# Reading an Antibody Interface on Ribosomal Protein bL27

The target is large ribosomal subunit protein bL27 from Planctomycetota, and the binder is an antibody Fv made of a VH and a VL domain. In bacteria, bL27 is a component of the large ribosomal subunit.

Target sequence: MAHKMGTGSTTNGRDSNAQRRGIKCYGGETVTAGSIIVRQCGSRFKAGFGASTGRDYTIFAVQDGVVRFRNRFIDIVAAAPVADKA

Starting binder, VH and VL: VH: QVQLQQPGAELVKPGASVKLSCKASGYTFTDSAIHWVKQRPGRGLEWIGRIIADSGSTKYNEKFKSKATLTVDKPSSTAYMQLSSLTSEDSAVYYCAREERFSEVGIDYWGQGTTLTVSS VL: QAVVTQESALTTSPGETVTLTCRSSTGAVTTSDYPNWVQEKPDHLFTGLIGGTSNRAPGVPARFSGSLIGDKAALTITGAQTEDEAIYFCALLISNVWVFGGGTKLTVL

Modelled complex:
């Protein structure tokens, strides 16, 4: 495949957009499905339980839960069954 | 030695705005979030919000969402909180505090606070 | 809306074990509430002690421990010392808002 691409140098918004890279939620924070946890240029962090990776390496929640960083993995831990209200 | 340096006092007039600073040193600023906390006598501590230094991502206590704006200046390792439309209810001590990325401890180091007095 | 409740004051003696508690109006405290304990000494000197229920901050003496007891978060000081006289706040992360308790004044006589 030709590099081609002839046009790739400037057009993909993935890298050259005003980079909004970085961790968007810290551990312990509650998120909903679809929430972006980190935007990154490569696979520095990987999706763990309850998370998934987009084509641009963005890691996002696929379920509601609490963010947990486990080494390089990002988990979205579904809330444990909570005790009934007191 | 981790330090968060805040001005000791600010005196401002009602209706004005003020921008409180928090200069971090002794660690990598962009590996942290900065939290802001309000203390009034007899009212305890109120969390205002936090900003993740690297991404600029903010979260606010809804009570303060129209009052406070959090920003950072990465080159100077400084976090800012702007308080707008000041009233006497805004007179308080304001702290910044650090949460290091990936820390299991959460918030660990606190500034010494800025005493804000709103007075005509 | 959420209220975090602590004992207003406790008195202990050097060498004794004392436990401070932290209750949430929204229900039992769990690790998902990310309990934090902060010490305030005179002249607004705040120091984080415990975060994430039980994780001690660097430099915090081992006599400080955090746990969940029943429906509450707890800070236990095993072998209290006179320099532990301070106000202790707990904070819980409830619906992405940190909510502080009113603080417990610990007196060590």
């Amino acid at each position: 495949m030709a590099h081609k691409m002839g046009t790739g140098s400037t057009t993909n918004g993935r890298d050259s957009n005003a980079q909004r890279r970085g961790i968007k939620c810290y551990g312990g924070e509650t998120v909903t499905a679809g929430s972006i946890i980190v935007r990154q240029c490569g696979s520095r962090f990987k999706a763990g339980f309850g998370a998934s990776t987009g084509r641009d390496y963005t890691i996002f929640a696929v379920q509601d839960g609490v963010v947990r960083f486990r080494n390089r993995f990002i988990d979205i831990v579904a809330a444990a069954p909570v005790a009934d209200k007191a | 030695q981790v330090q968060l340096q805040q001005p000791g006092a600010e005196l401002v007039k009602p209706g004005a705005s003020v921008k409180l600073s928090c200069k971090a040193s002794g660690y990598t600023f962009t590996d942290s979030a900065i939290h802001w906390v309000k203390q009034r006598p007899g009212r305890g501590l109120e969390w205002i919000g936090r900003i993740i230094a690297d991404s600029g991502s903010t979260k606010y206590n809804e009570k303060f969402k129209s009052k406070a704006t959090l920003t950072v200046d990465k080159p100077s390792s400084t976090a800012y909180m702007q308080l707008s439309s000041l009233t006497s209810e805004d007179s308080a001590v304001y702290y910044c505090a650090r949460e290091e990325r990936f820390s299991e401890v959460g918030i660990d180091y606190w500034g010494q606070g800025t005493t804000l007095t709103v007075s005509s | 809306q959420a209220v975090v409740t602590q004992e207003s004051a406790l008195t202990t003696s050097p060498g004794e074990t004392v436990t401070l508690t932290c209750r949430s109006s929204t229900g039992a405290v769990t690790t998902s509430d990310y309990p934090n304990w902060v010490q305030e000494k005179p002249d607004h000197l705040f120091t984080g002690l415990i975060g994430g229920t039980s994780n001690r901050a660097p430099g915090v003496p081992a006599r400080f421990s955090g746990s969940l007891i029943g429906d509450k978060a707890a800070l236990t000081i095993t072998g209290a010392q006179t320099e532990d006289e301070a106000i202790y706040f707990c904070a819980l992360l409830i619906s992405n808002v940190w909510v502080f308790g009113g603080g417990t004044k610990l007196t060590v006589l």

Residues are numbered sequentially along each chain as shown, not by an antibody numbering scheme. Every complex here is a computed model, and every effect on binding is judged from such models rather than measured.

## The site and the starting contacts

The starting design sits on a stretch of the target running from G22 to T30. Its centre is Y26, an aromatic residue flanked by a basic one, K24, and an acidic one, E29. Nearby lies a hydrophobic patch that includes F45 and F69.

VH does most of the work. In CDR-H1, the backbones of S32 and A33 hydrogen-bond to Y26. In CDR-H2, R50 and K59 form salt bridges with E29, while I52, S55 and S57 line up along K24 and its neighbours. In CDR-H3, E99 and R101 lie against Y26, and F102 reaches I23, F45 and F69. VL adds Y34 and L93 against G28, and N96, whose side chain hydrogen-bonds to the backbone of T30.

## CDR-H2 along K24, and the tip of CDR-L1

The first mutant carries one substitution, VH S55D. S55 sits in CDR-H2, touching G22 and K24, and its side chain hydrogen-bonds to the backbone of I23. The change is predicted to be deleterious, and the model gives D55 no reliable placement. An acid near K24 might look attractive on charge alone, so the contacts leave this result unexplained.

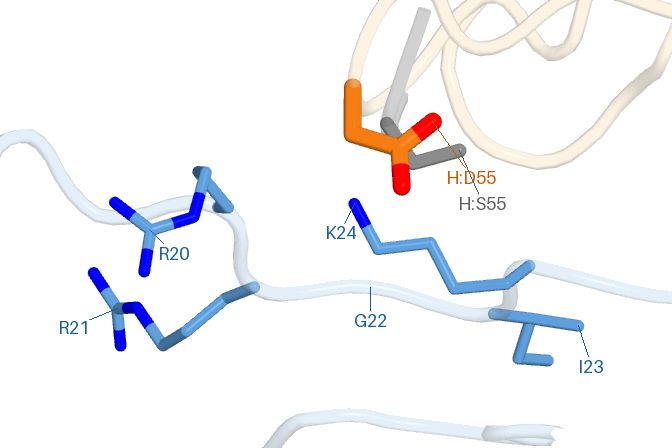
VH S55D in close-up, with the old side chain in gray, the new one in orange and target residues R20, R21, G22, I23 and K24 in blue. Each close-up shows one of several predicted models, with close polar atoms joined by dashes; the text follows the consensus of the predictions, so the two can differ.

The next mutant is VH S57D, also in CDR-H2. S57 rests against K24 and uses its side chain to hydrogen-bond to that residue's backbone. The mutant ranks worse than the incumbent, still the starting design, and D57 has no dependable position. Opposite charges should attract here, so simple electrostatics does not account for the loss.

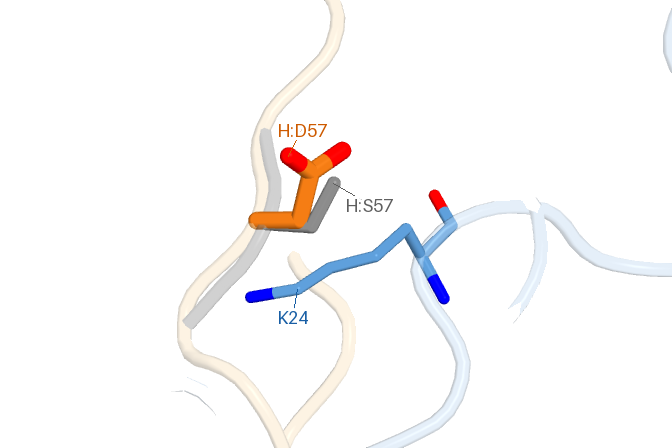
VH S57D beside target residue K24.

Attention moves to VL with T31E, in CDR-L1. T31 has no steady contact with the target in the incumbent. Predicted binding is reduced, and the model cannot place E31 with confidence. With no contact on either side of the comparison, the cause stays open.

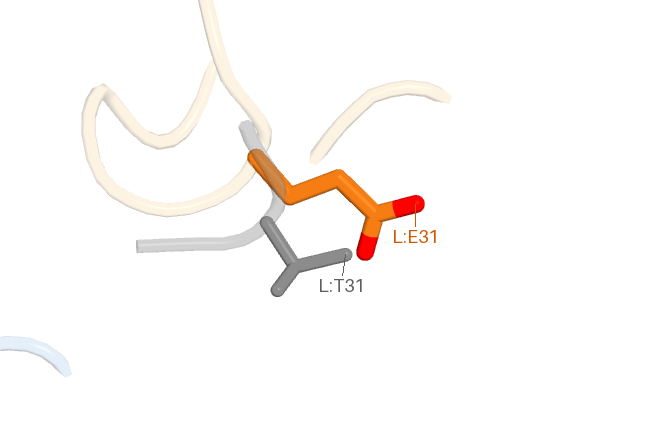
VL T31E, with no target residue close enough to be drawn.

Three substitutions come together in the next mutant: VH S55G, VH S57D and VL Y34F. The two serines make the K24 contacts already described, and Y34, in CDR-L1, lies against G28. The set is predicted to be neutral, and the incumbent stays. The binder shifts on the target. G55 and D57 hold no steady contact, F34 covers G27 as well as G28, and E104 in CDR-H3 gains contacts with F69 and the backbone of N71. Gains elsewhere may offset the lost serine contacts, but the three effects cannot be separated.

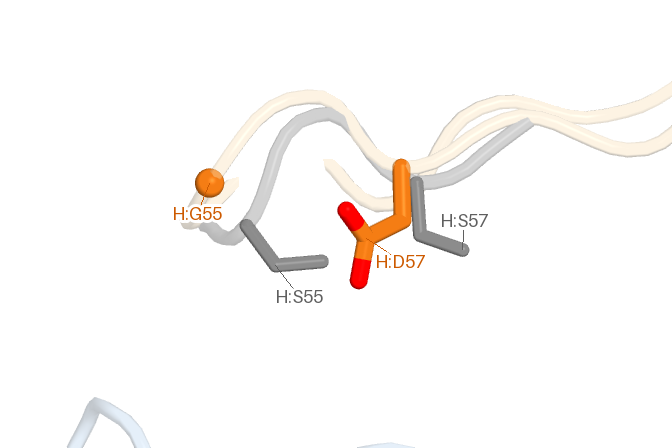
VH S55G and S57D, with the old binder laid onto the new pose and no target residue close enough to be drawn.

VH S55W then tests the largest side chain at position 55, again replacing the serine that touches G22 and K24. It ranks worse, and W55 finds no trustworthy placement. Tryptophan is far bulkier than serine and probably fits poorly in this close contact.

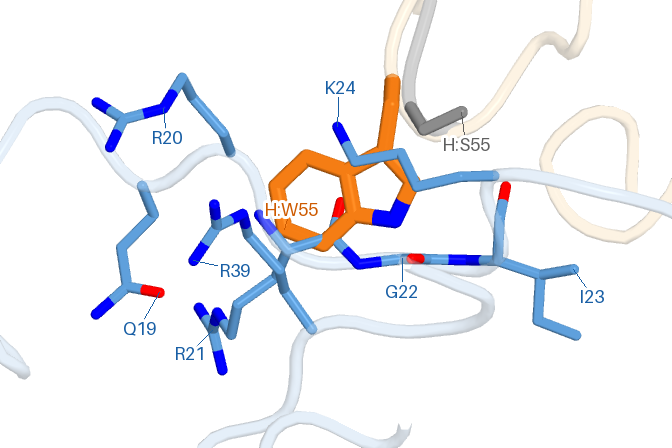
VH S55W near target residues Q19, R20, R21, G22, I23, K24 and R39.

Another mutant combines VH S32Y, R50L and S57G. S32 offers a backbone hydrogen bond to Y26, R50 pairs with E29 and also hydrogen-bonds to the backbone of K24, and S57 holds K24. The combination is expected to reduce affinity, and none of the three new residues is placed with confidence. Leucine cannot replace arginine's charge opposite E29, which is a plausible contributor, though the mutant does not isolate it.

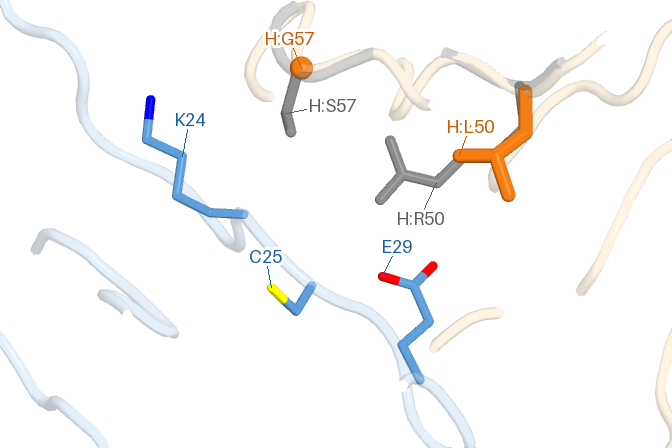
VH R50L and S57G near target residues K24, C25 and E29.

## CDR-H3 over Y26

The next mutant joins VH S55D and E99Q with VL S95R. S55 makes the contacts already described, E99 lies against Y26 from CDR-H3, and S95, in CDR-L3, has no steady contact. This trio is predicted to be strongly beneficial and becomes the new incumbent. The pose shifts: Q99 stays on Y26 and its side chain adds a hydrogen bond to the backbone of G27, while F102 gains contact with C25. D55 only grazes G22, and R95 only grazes V82. The neutral amide of Q99 may suit this spot better than a charged acid, but the credit belongs to the trio, particularly as S55D alone is predicted to be harmful in the starting design.

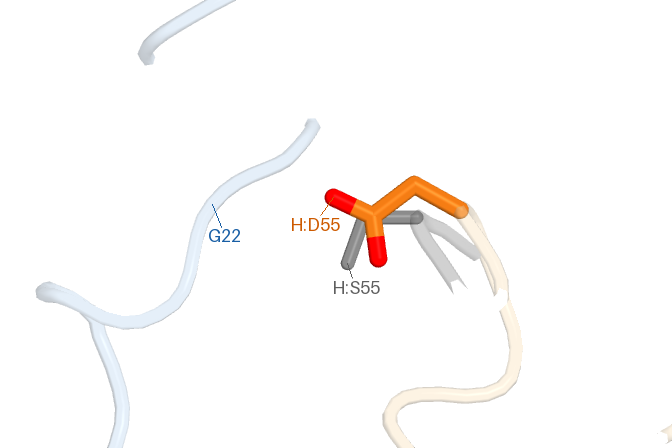
VH S55D beside target residue G22, with the old binder laid onto the new pose.

From this incumbent, the next mutant makes VH D31H, VH R101D and VL R95I. D31, in CDR-H1, grazes Y26; R101, in CDR-H3, lies against C25 and Y26; R95 grazes V82. The mutant ranks worse, so the incumbent stands. H31 has no steady contact, D101 touches I23 and Y26 and hydrogen-bonds to Y26, and I95 moves onto K85. F102 loses C25 but gains I23. With contacts both won and lost, the model does not show which change does the damage.

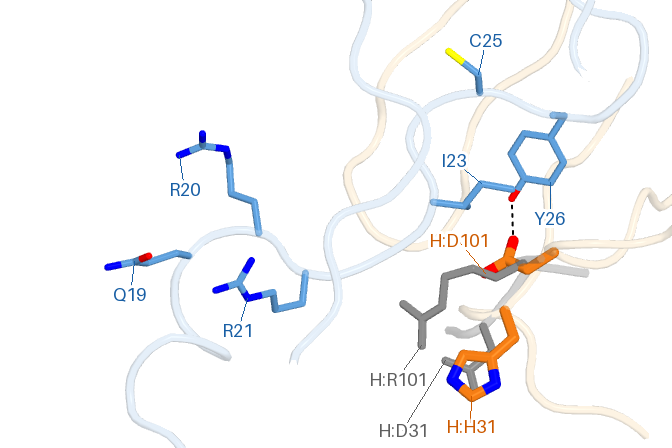
VH D31H and R101D near target residues Q19, R20, R21, I23, C25 and Y26.

## CDR-H1 and the neighbouring loops

VH D31W tests position 31 alone, where D31 merely grazes Y26. It is predicted to be severely harmful, and W31 has no reliable placement. A large aromatic ring is probably too bulky for a position that only skims the target.

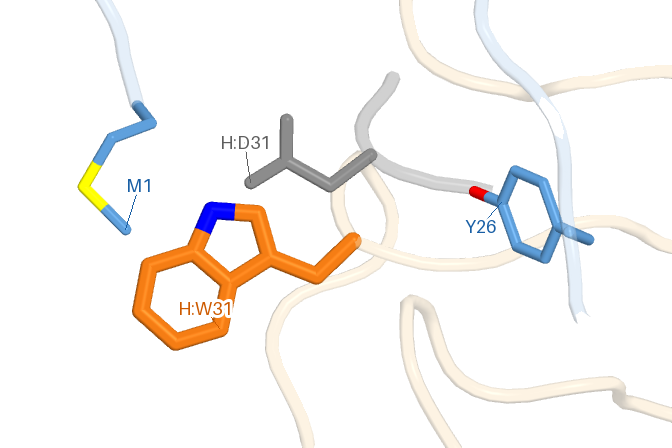
VH D31W near target residues M1 and Y26.

The following mutant combines VH D31Q, VH D54P and VL N96R. D31 grazes Y26, D54 in CDR-H2 lies at the edge of R20 and R21, and N96 in CDR-L3 hydrogen-bonds to T30. Predicted binding is greatly reduced, and none of the replacements settles into a confident position. Losing N96's hydrogen bond may matter, but the three changes are not tested apart.

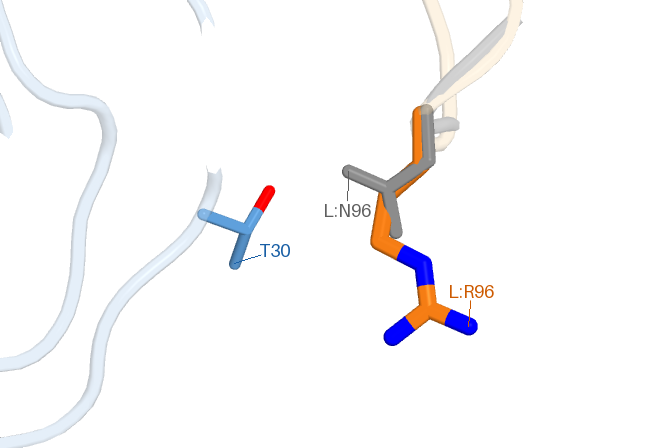
VL N96R beside target residue T30.

VH F102L is a single substitution in CDR-H3. F102 is well buried in the incumbent, against C25, V38, R44, F45 and F69, with a backbone-to-backbone hydrogen bond to C25. The mutant ranks far worse, and L102 cannot be placed with confidence. Leucine is smaller and lacks the aromatic ring, so it likely fills this hydrophobic patch less well.

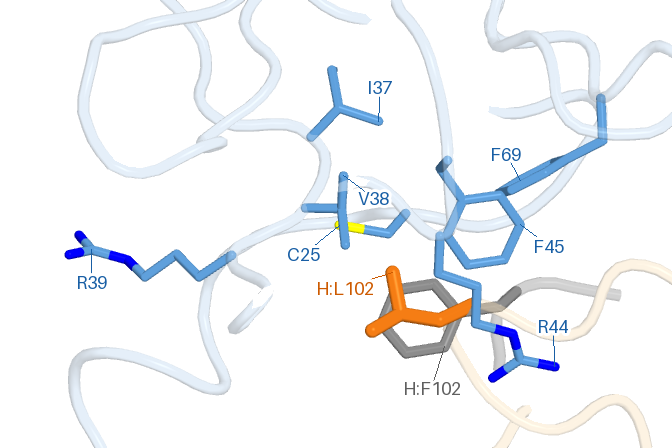
VH F102L near target residues C25, I37, V38, R39, R44, F45 and F69.

VH D55T returns to CDR-H2, where D55 now only brushes G22. The substitution is predicted to be strongly deleterious, again with no dependable placement for the new residue. So slight a contact does not explain so large an effect. What the result does show is that the model is sensitive to this position in this background.

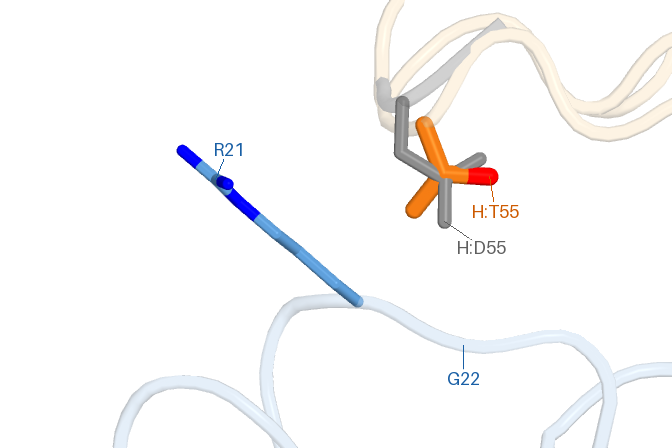
VH D55T near target residues R21 and G22.

Next come VH D54K, K59I and Q99L together. D54 skirts R20 and R21, K59 forms a salt bridge with E29, and Q99 lies on Y26 while hydrogen-bonding to the backbone of G27. This mutant is expected to reduce affinity greatly, and all three new side chains lack a confident position. Isoleucine cannot keep K59's charge pairing with E29, a likely part of the problem, though not one this mutant can isolate.

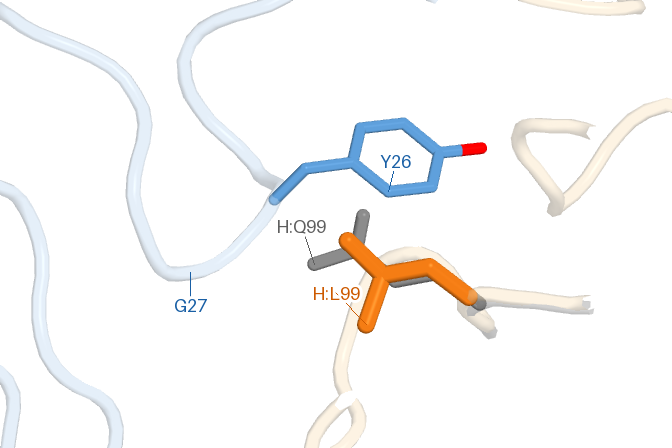
VH Q99L near target residues Y26 and G27.

Another trio is VH D31L, I52V and D54E. D31 grazes Y26, I52 lies against I23 and Y26, and D54 borders R20 and R21. It ranks far worse, and the model places none of the three reliably. Two of the changes are conservative, since valine stays hydrophobic and glutamate stays acidic, so the contacts give no clear reason for the size of the loss.

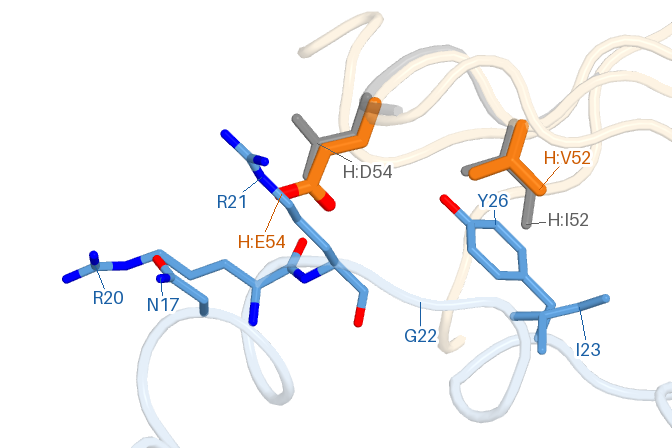
VH I52V and D54E near target residues N17, R20, R21, G22, I23 and Y26.

## The light-chain edge

VL L93V trims a side chain in CDR-L3 that touches G28 and V66. It is predicted to be beneficial, and the incumbent now carries V93. The new valine only grazes G28, yet N96 now hydrogen-bonds to the backbone of T30 and I52 contacts K24. Some VH contacts with I23 and C25 are lost. The smaller side chain may relieve crowding at this edge, which would fit a gain that comes with less direct contact.

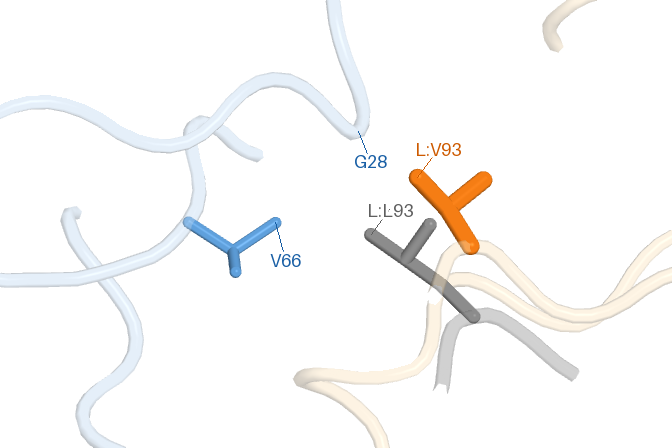
VL L93V near target residues G28 and V66.

VL T31E now reappears in the new background, where T31 lies against R68. Here it ranks better, and E31 joins the incumbent. The glutamate forms a salt bridge with R68, and the pairing of opposite charges likely helps. The same substitution is predicted to be harmful in the starting design, where T31 has no steady target contact, so its value depends on the surrounding pose.

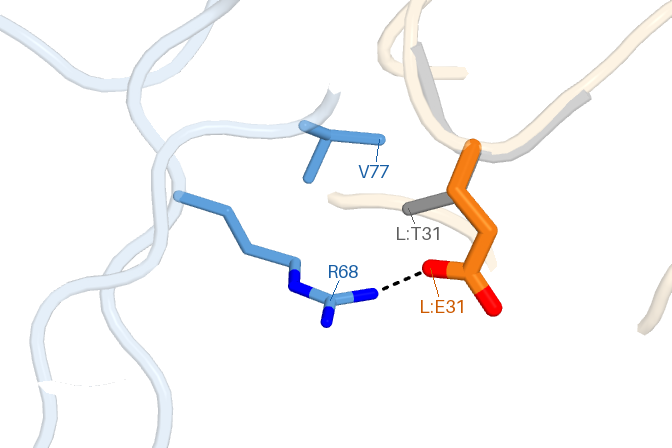
VL T31E near target residues R68 and V77.

The next mutant combines VH F102W, VH S103Y and VL E31V. F102 lies against V38, F45 and F69, S103 grazes F69, and E31 pairs with R68. Predicted binding is reduced, and the incumbent is kept. The pose shifts, W102 and Y103 hold no steady contact, and V31 only skims R68 and V77. Valine cannot keep the salt bridge to R68, which may contribute, but the CDR-H3 changes are mixed in with it.

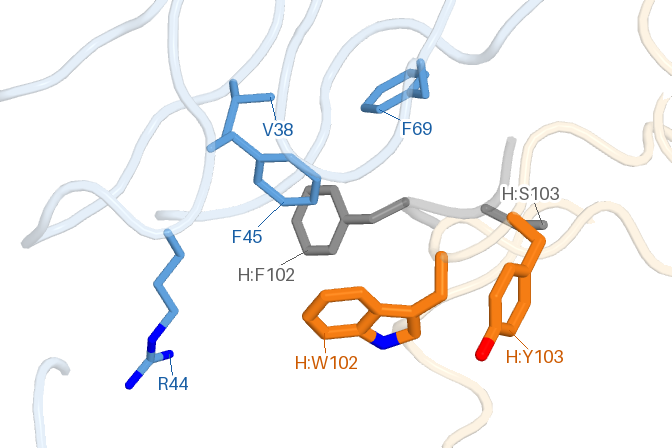
VH F102W and S103Y near target residues V38, R44, F45 and F69.

## What this target wants from a binder

The best design overall is the incumbent carrying VH S55D and E99Q with VL T31E, L93V and S95R. It is predicted to rank far better than the start, with moderate confidence in its modelled interface.

Final binder, VH and VL: VH: QVQLQQPGAELVKPGASVKLSCKASGYTFTDSAIHWVKQRPGRGLEWIGRIIADDGSTKYNEKFKSKATLTVDKPSSTAYMQLSSLTSEDSAVYYCARQERFSEVGIDYWGQGTTLTVSS VL: QAVVTQESALTTSPGETVTLTCRSSTGAVTESDYPNWVQEKPDHLFTGLIGGTSNRAPGVPARFSGSLIGDKAALTITGAQTEDEAIYFCALVIRNVWVFGGGTKLTVL

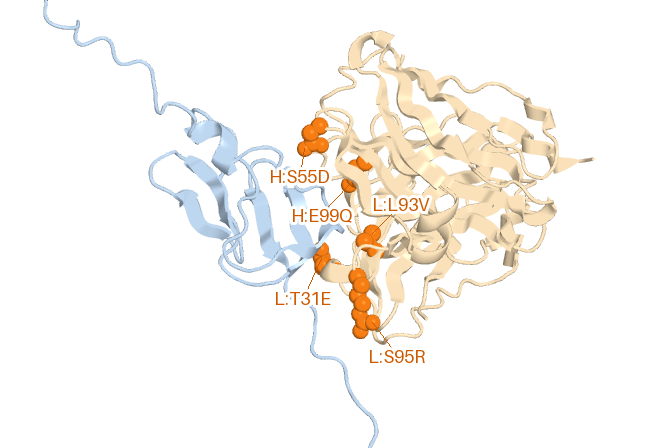
The whole final complex, with the target in pale blue, the binder in pale orange and the side chains that differ from the start as orange spheres.

The predictions favor a binder organised around Y26. VH A33, I52 and Q99 lie against it, and S32 adds a backbone hydrogen bond. At position 99, a polar amide that can also reach the backbone of G27 looks suitable, although both the gain from glutamine and the loss with leucine come from combined mutants.

Around this centre, charge should be matched. E29 calls for basic side chains, supplied by VH R50 and K59; both mutants that replace one with a hydrophobic residue rank worse, though always alongside other changes. R68 favors an acid at VL 31, once the pose brings the two together. VH D54 pairs with K24 in the final model, and all three mutants that alter it rank far worse, again in combination.

The patch of V38, F45 and F69 favors phenylalanine at VH 102. Leucine alone is predicted to be very harmful, and tryptophan does no better within a trio. At the light-chain edge, a compact valine at VL 93 is preferred over leucine, and asparagine at VL 96 is worth keeping for its hydrogen bond to T30.

Some positions call for caution. Tryptophan is best avoided at VH 31 and VH 55, and no replacement for D31 helps in any mutant tried. S57 is also best kept, since no change there gives a gain. Aspartate at VH 55 is harmful alone in the starting design, yet part of the strongest gain and costly to replace with threonine afterwards. A substitution is therefore best judged in the background where it will be used.